# Side-chain replacements in an antibody Fv against HigA

The target is the putative killer suppression protein HigA from Pseudomonadota.

Target sequence: MEIIFATKKMQKIMNNECEMQKVYGQHRARKLQRVLYSLRAVSTLAELGAPYSPPHRCHELTGDKKRLLSLDLDHPYRLLFEPYHDPIPTKEDGGLDWSKITCIKVLSITDTH

Starting Fv, numbered sequentially along each chain: VH: QVQLQESGPGLVKPSETLSLTCTVSGFSVNKYNGHWVRQAPGKGLEWLGVIYSNGKTVYNTPFTSRLTISVDTSKNQFSLKLSSVTAADTAVYYCARSRNFALDHWGQGTLVTVSS VL: EIVLTQSPDFQSVTPKEKVTITCRASQSVEGRLHWYQQKPDQSPKLLIKHAEFSASGIPSRFSGSGSGTDFTLTINSLEAEDAATYYCQQTYSTLRTFGQGTKLEIK

Structure prediction before any mutation:
């Protein structure tokens, strides 16, 4: 699926293995490369599997972070992203329709605490 | 190879309905959002509305009572109807597409003049 | 309604100079701001999407920056073909709006 980045700095880092290793260290860079490869290989977000399913444990955030999603990297870090659609694909119950998410914007790498 | 082309009458009488069609090639109208934008002579760009790939529409506030945007997927076209036109509706009308916000391809535009 | 105010309205510029155009939003649009170029008697063309990212085929002399309310389009070494009107557009709201435009002319 299509991946865009919140800033050009992030795009440069995340598209370059050497830059990822310099910024995040070897272990996180390897995890990030695997996650980005998996995201690029699927056609829709639903193809990653059910919410919280291994290895990515992708899930929607709640509260003031509603509409955002999280993927596992190396503990305790996660990749934070949002669906990049106009309009946002939703189910009738108001949750995200992952089967219709084909583009995402990567926002940050965040610590889960 | 992505192309959009506006077509319709160049002259419309006051109080009548302006009707334009955007014919597209190189993509399917049910996979992209279709937009209408206009530009009065010597003026800036004014966004009129969108028909989303899911068939929902959003119209700019001044046009909610007069504007209809529709799609014909079998002809790979989307259309604009603007009712009760006045001289203030004289403009170049553009169709454009987006997938994820930005208007990445535009038609060449067509001048519509509202005159008695 | 989100109002976009561009500055300047007009600028007469010399080739090879650096040109800066600003767009200020009446409220935060985050990064959902795009730049278009419209040459005389032509349709608009997408230059910069999502504040900072060049559209396909856009010369590297064009760059965008900013987030929130304040945005900048920069032309690092102006060429004669860059004489045009430039528009910002926000797509943070479902009701999209354009700035009033900035016209660049060559001296």
């Amino acid at each position: 699926m299509e991946i865009i980045f919140a800033t050009k700095k992030m795009q440069k880092i995340m598209n370059n293995e050497c830059e990822m290793q310099k910024v995040y260290g070897q272990h996180r860079a390897r995890k990030l490369q695997r996650v980005l490869y998996s995201l690029r290989a699927v056609s829709t977000l639903a193809e990653l599997g059910a919410p919280y399913s291994p290895p990515h444990r992708c899930h929607e955030l709640t509260g003031d972070k509603k509409r955002l999603l999280s993927l596992d990297l190396d503990h305790p870090y996660r990749l934070l992203f949002e669906p990049y659609h106009d309009p946002i694909p939703t189910k009738e119950d108001g949750g995200l329709d992952w089967s219709k998410i084909t583009c995402i914007k990567v926002l940050s790498i965040t610590d889960t605490h | 190879q992505v192309q959009l082309q506006e077509s319709g009458p160049g002259l419309v009488k006051p109080s009548e309905t302006l009707s334009l069609t955007c014919t597209v090639s190189g993509f399917s109208v049910n996979k992209y959002n279709g937009h209408w934008v206009r530009q009065a002579p010597g003026k800036g760009l004014e966004w009129l509305g969108v028909i989303y790939s899911n068939g929902k529409t959003v119209y700019n506030t001044p046009f909610t009572s007069r504007l209809t945007i529709s799609v014909d997927t079998s002809k790979n076209q989307f259309s604009l109807k603007l009712s009760s036109v006045t001289a203030a509706d004289t403009a170049v009308y553009y169709c454009a597409r987006s997938r994820n916000f930005a208007l990445d391809h535009w038609g060449q535009g067509t001048l519509v003049t509202v005159s008695s | 309604e989100i109002v976009l105010t561009q500055s300047p309205d007009f600028q007469s510029v010399t080739p090879k100079e650096k040109v800066t155009i600003t767009c200020r939003a009446s409220q935060s649009v985050e990064g959902r701001l795009h730049w278009y170029q419209q040459k005389p008697d032509q349709s608009p063309k997408l230059l910069i999407k999502h504040a900072e990212f060049s559209a396909s085929g856009i010369p590297s002399r064009f760059s965008g920056s900013g987030s929130g309310t304040d945005f900048t389009l920069t032309i690092n070494s102006l060429e004669a073909e860059d004489a045009a009107t430039y528009y910002c557009q926000q797509t943070y709201s479902t009701l999209r709006t354009f700035g009033q435009g900035t016209k660049l002319e060559i001296k």

Nothing here is measured in the laboratory; every structure and outcome is a computational prediction.

## Heavy-chain F101R

The first trial makes the heavy-chain replacement F101R in CDR-H3, and predicted affinity falls sharply. The phenylalanine lies against the target loop residues Y84, H85 and D86, whereas the arginine variant cannot be placed reliably. Although arginine could in principle pair with target D86, this surface appears to prefer a flat, nonpolar ring. The starting Fv remains the working design.

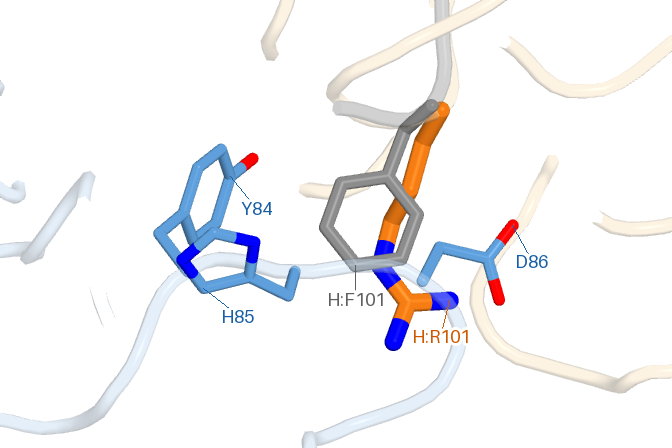
Heavy-chain F101R beside target Y84, H85 and D86, with the old side chain in gray, the new one in orange and target residues in blue. These views use one predicted model apiece and draw its polar contacts as dashes; the text follows the consensus of the predictions, so the two can differ.

## Heavy-chain N100R

With heavy-chain N100R, one position earlier in CDR-H3, the design ranks better. The asparagine rests against target Y84 and C103; arginine preserves both contacts and adds a salt bridge to E2 on a target strand. Its length and positive charge plausibly explain the gain. Elsewhere, light-chain E52 settles against target T7, and light-chain E30 comes near the similarly charged target E82. N100R enters the working design.

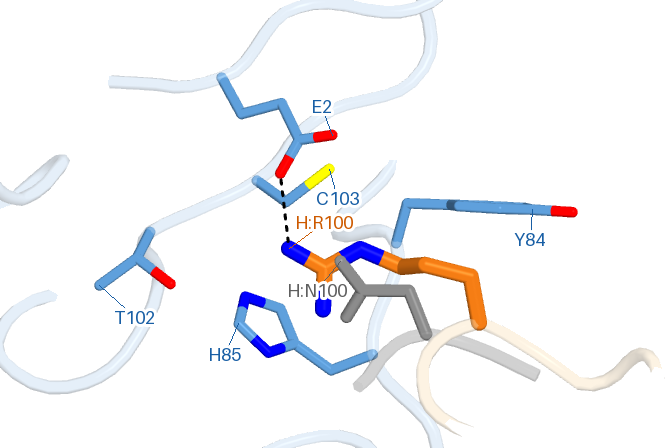
Heavy-chain N100R with target E2, Y84, H85, T102 and C103.

## Light-chain E52Y

Light-chain E52Y, in CDR-L2, ranks far worse than the working design. The glutamate contacts target T7 and hydrogen-bonds to the backbone of target K8. Tyrosine lies against both residues but bonds to the backbone of target F5 instead, while the neighbouring light-chain F53 loses its packing against target T7 and K8. The new hydrogen bond seems a poor exchange for the original arrangement.

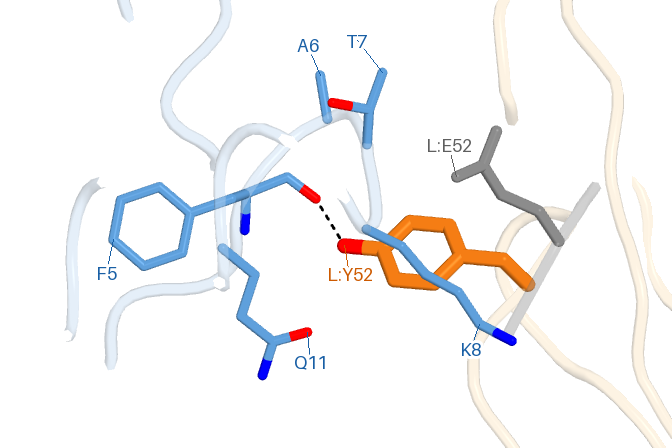
Light-chain E52Y among target F5, A6, T7, K8 and Q11.

## Light-chain E52K

Reversing the charge at the same position, with light-chain E52K, makes predicted affinity fall steeply. In place of the glutamate's contacts with target T7 and the K8 backbone, there is no dependable geometry to inspect. A lysine side chain cannot accept a hydrogen bond and would bring positive charge near target K8, either of which might contribute.

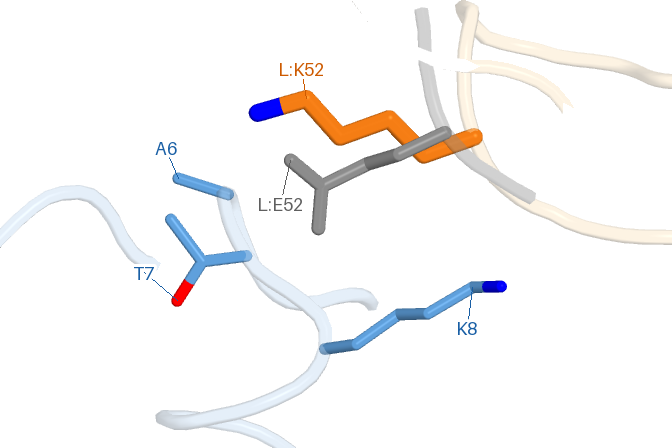
Light-chain E52K next to target A6, T7 and K8.

## Light-chain F53T

The light-chain replacement F53T, also in CDR-L2, ranks much worse. Phenylalanine covers target T7 and K8, where a loop meets a helix, but the modelled placement of the threonine variant is uncertain. A short, branched, polar side chain probably cannot supply the broad contact surface of the ring.

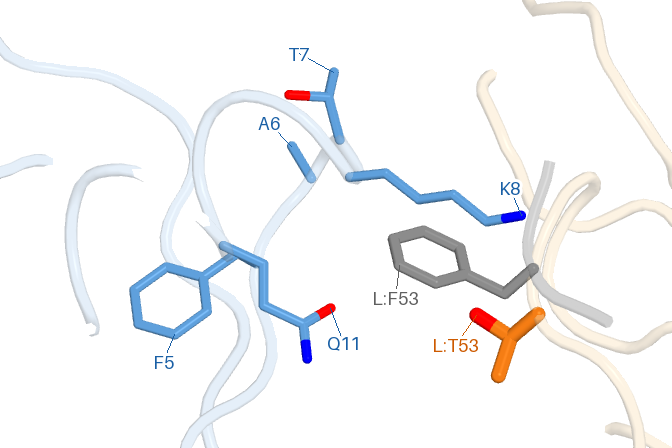
Light-chain F53T with target F5 through K8 and Q11.

## Heavy-chain N54F

When CDR-H2 receives heavy-chain N54F, predicted affinity falls. The asparagine only grazes target P87, and phenylalanine packs against it, ordinarily a favourable pairing of aromatic ring and proline. Across the interface, however, light-chain E52 loses contact with target T7. The larger residue may shift the Fv on the target, though the local contacts do not explain the result.

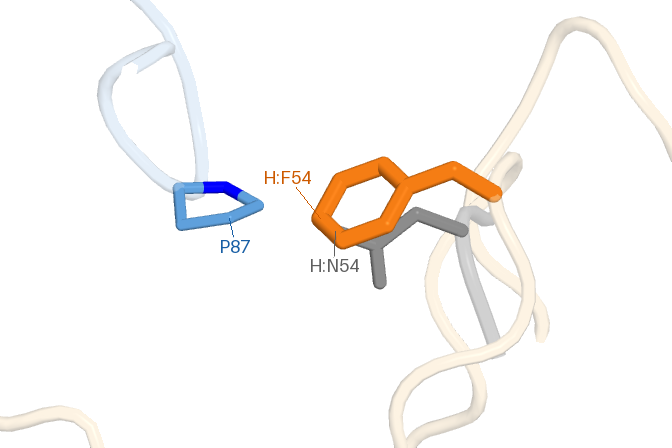
Heavy-chain N54F beside target P87.

## Light-chain F53Y

Light-chain F53Y adds a hydroxyl to the CDR-L2 ring, and the design ranks worse. Tyrosine keeps the packing against target K8 but trades that against T7 for hydrogen bonds to the backbone of target F5 and T7. Light-chain E52 also loses its T7 contact, while light-chain E30 moves away from target E82. Neither the new bonds nor the separation of like charges compensates, suggesting that close packing around target T7 matters more.

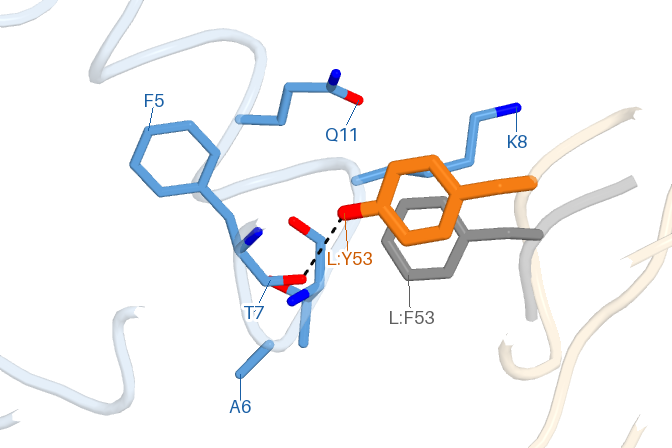
Light-chain F53Y shown with target F5, A6, T7, K8 and Q11.

## Heavy-chain F101G

Removing the CDR-H3 side chain through heavy-chain F101G produces a large fall in predicted affinity. Glycine has nothing to substitute for the ring's contacts with target Y84, H85 and D86, and no trustworthy arrangement emerges. It may also loosen the CDR, but loss of the ring is the simplest explanation shared with the arginine trial.

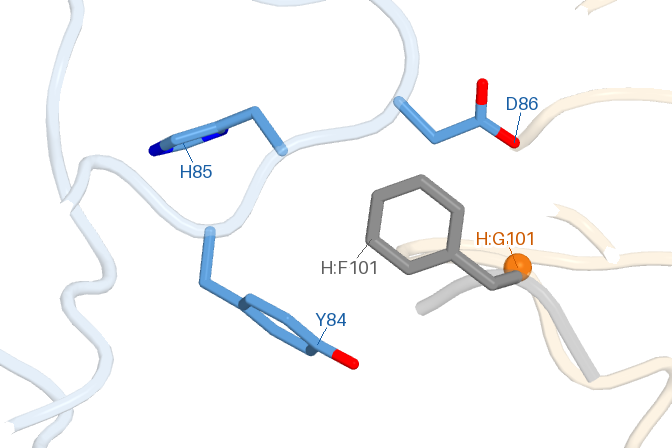
Heavy-chain F101G at target Y84, H85 and D86.

## Light-chain H50D

Predicted affinity rises with light-chain H50D in CDR-L2. Histidine both hydrogen-bonds to target Y84 and packs against it, whereas aspartate retains only the hydrogen bond. A carboxylate may be a better acceptor for the tyrosine hydroxyl, or the smaller residue may fit more easily; the contacts alone do not settle this. The working design now carries light-chain H50D alongside heavy-chain N100R.

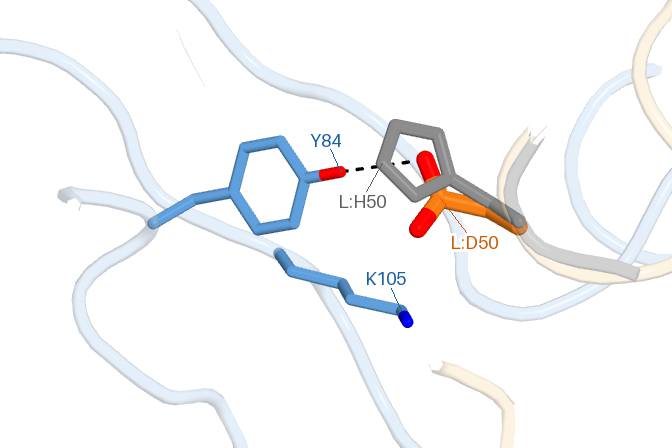
Light-chain H50D with target Y84 and K105.

## Light-chain F53D

Light-chain F53D places another aspartate in CDR-L2 and ranks far worse. In the current working design, phenylalanine spans target A6, T7 and K8, while aspartate makes only glancing contact with K8. No salt bridge to that lysine appears, so an opposite charge seems unable to make up for the lost packing.

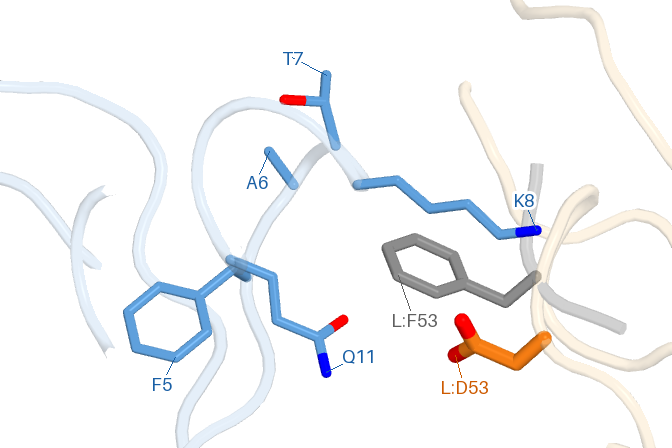
Light-chain F53D near target F5 through K8 and Q11.

## Light-chain E52Y in the presence of H50D

Tried on the updated working design, light-chain E52Y again ranks much worse. Tyrosine preserves the packing against target T7 and K8, extends it to A6, and hydrogen-bonds to the backbone of A6 and T7 instead of K8. This time light-chain F53 keeps its contacts, so their disruption cannot explain both tyrosine results. The shared losses, and thus the likelier causes, are the negative charge and the bond to the target K8 backbone.

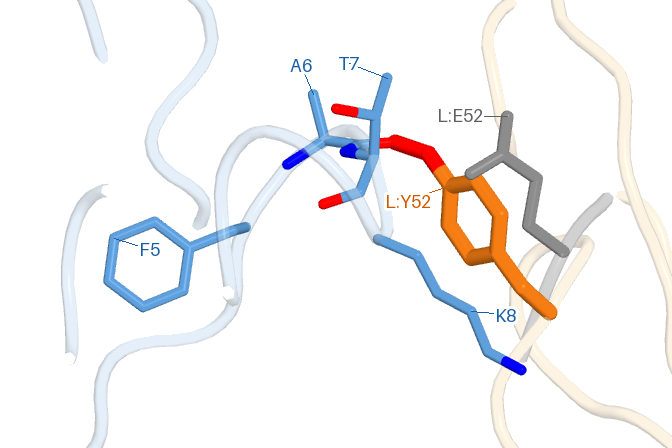
Light-chain E52Y alongside target F5, A6, T7 and K8.

## Light-chain F53P

With light-chain F53P, predicted affinity falls markedly. The ring's packing across target A6, T7 and K8 shrinks to a marginal contact with K8, and light-chain E52 loses both its packing and its backbone hydrogen bond at that target residue. Proline restricts backbone geometry, so it may reshape CDR-L2 as well as remove the aromatic surface.

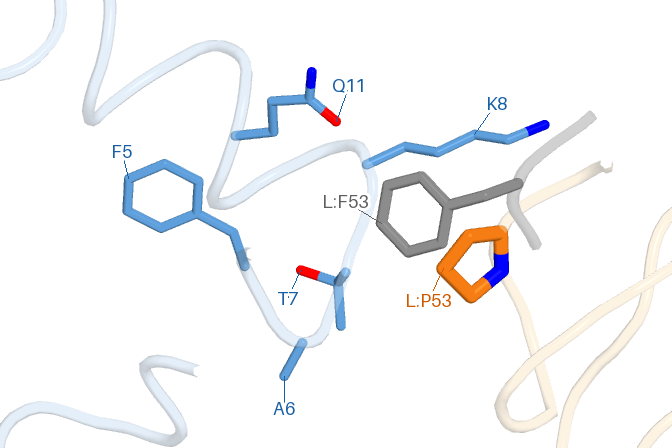
Light-chain F53P with target F5, A6, T7, K8 and Q11.

## Light-chain R32E

The charge reversal light-chain R32E, in CDR-L1, leaves the ranking essentially unchanged. Arginine forms a salt bridge with target E82 but also sits near the positive target K105. Glutamate gives up the bridge and that repulsion, and instead places like charge near E82. With opposite target charges so close together, either residue may face a compromise. The working design keeps arginine.

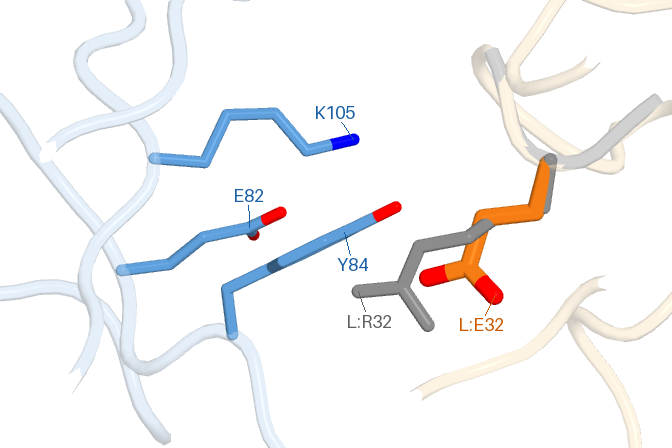
Light-chain R32E beside target E82, Y84 and K105.

## Light-chain R32M

Light-chain R32M makes the same position neutral, and predicted affinity holds about level. Methionine merely brushes target K105, with neither the arginine's attraction to target E82 nor its repulsion from K105. Together with the glutamate trial, this suggests that the arginine contributes little overall despite its salt bridge. The replacement is not carried forward.

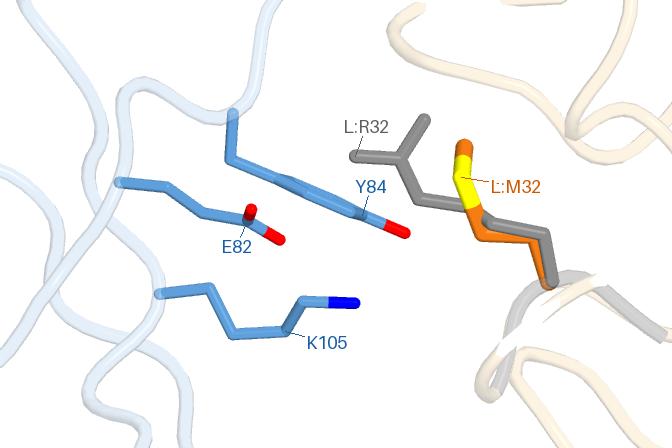
Light-chain R32M with target E82, Y84 and K105.

## Heavy-chain Y52F

Heavy-chain Y52F, in CDR-H2, ranks about the same as the working design. Both rings lie against target D86 and P87. The tyrosine hydrogen-bonds to D86 in the starting Fv but not in the working design, consistent with a dispensable hydroxyl. Tyrosine is retained.

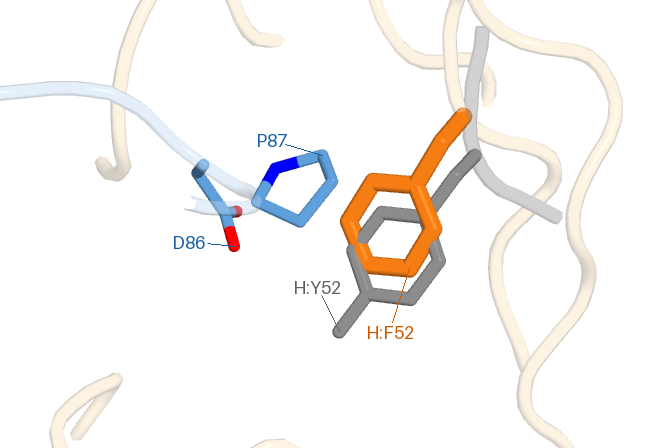
Heavy-chain Y52F next to target D86 and P87.

## Heavy-chain N100R/light-chain H50D

The best design overall carries heavy-chain N100R/light-chain H50D. It ranks far better than the starting Fv, and its interface is predicted with confidence.

Final sequence: VH: QVQLQESGPGLVKPSETLSLTCTVSGFSVNKYNGHWVRQAPGKGLEWLGVIYSNGKTVYNTPFTSRLTISVDTSKNQFSLKLSSVTAADTAVYYCARSRRFALDHWGQGTLVTVSS VL: EIVLTQSPDFQSVTPKEKVTITCRASQSVEGRLHWYQQKPDQSPKLLIKDAEFSASGIPSRFSGSGSGTDFTLTINSLEAEDAATYYCQQTYSTLRTFGQGTKLEIK

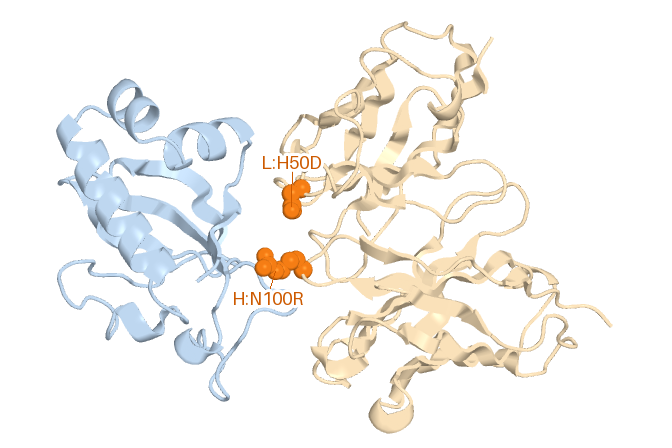
The whole final complex, with the target in pale blue, the Fv in pale orange, and heavy-chain R100 and light-chain D50 as orange spheres.

The predictions favour a binder that engages two target patches. At the target loop from Y84 to P87, they favour an aromatic ring at heavy-chain 101 and aspartate over histidine at light-chain 50. Arginine at heavy-chain 100 packs there while reaching target E2, which heavy-chain R99 also pairs with in the final design. Heavy-chain N33 and light-chain R96 make polar contacts with target D86, although no trial tests them.

At target A6 to K8, the preference is for glutamate at light-chain 52, bonded to the K8 backbone, and phenylalanine at light-chain 53, where even tyrosine lowers predicted affinity. By contrast, light-chain 32 tolerates positive, negative or neutral side chains, and heavy-chain 52 accepts either tyrosine or phenylalanine.

The predictions argue against replacing either key phenylalanine, putting tyrosine or lysine at light-chain 52, or adding a phenyl ring at heavy-chain 54. Extra contacts alone are a poor guide, since several variants gain them, disturb existing ones and rank worse.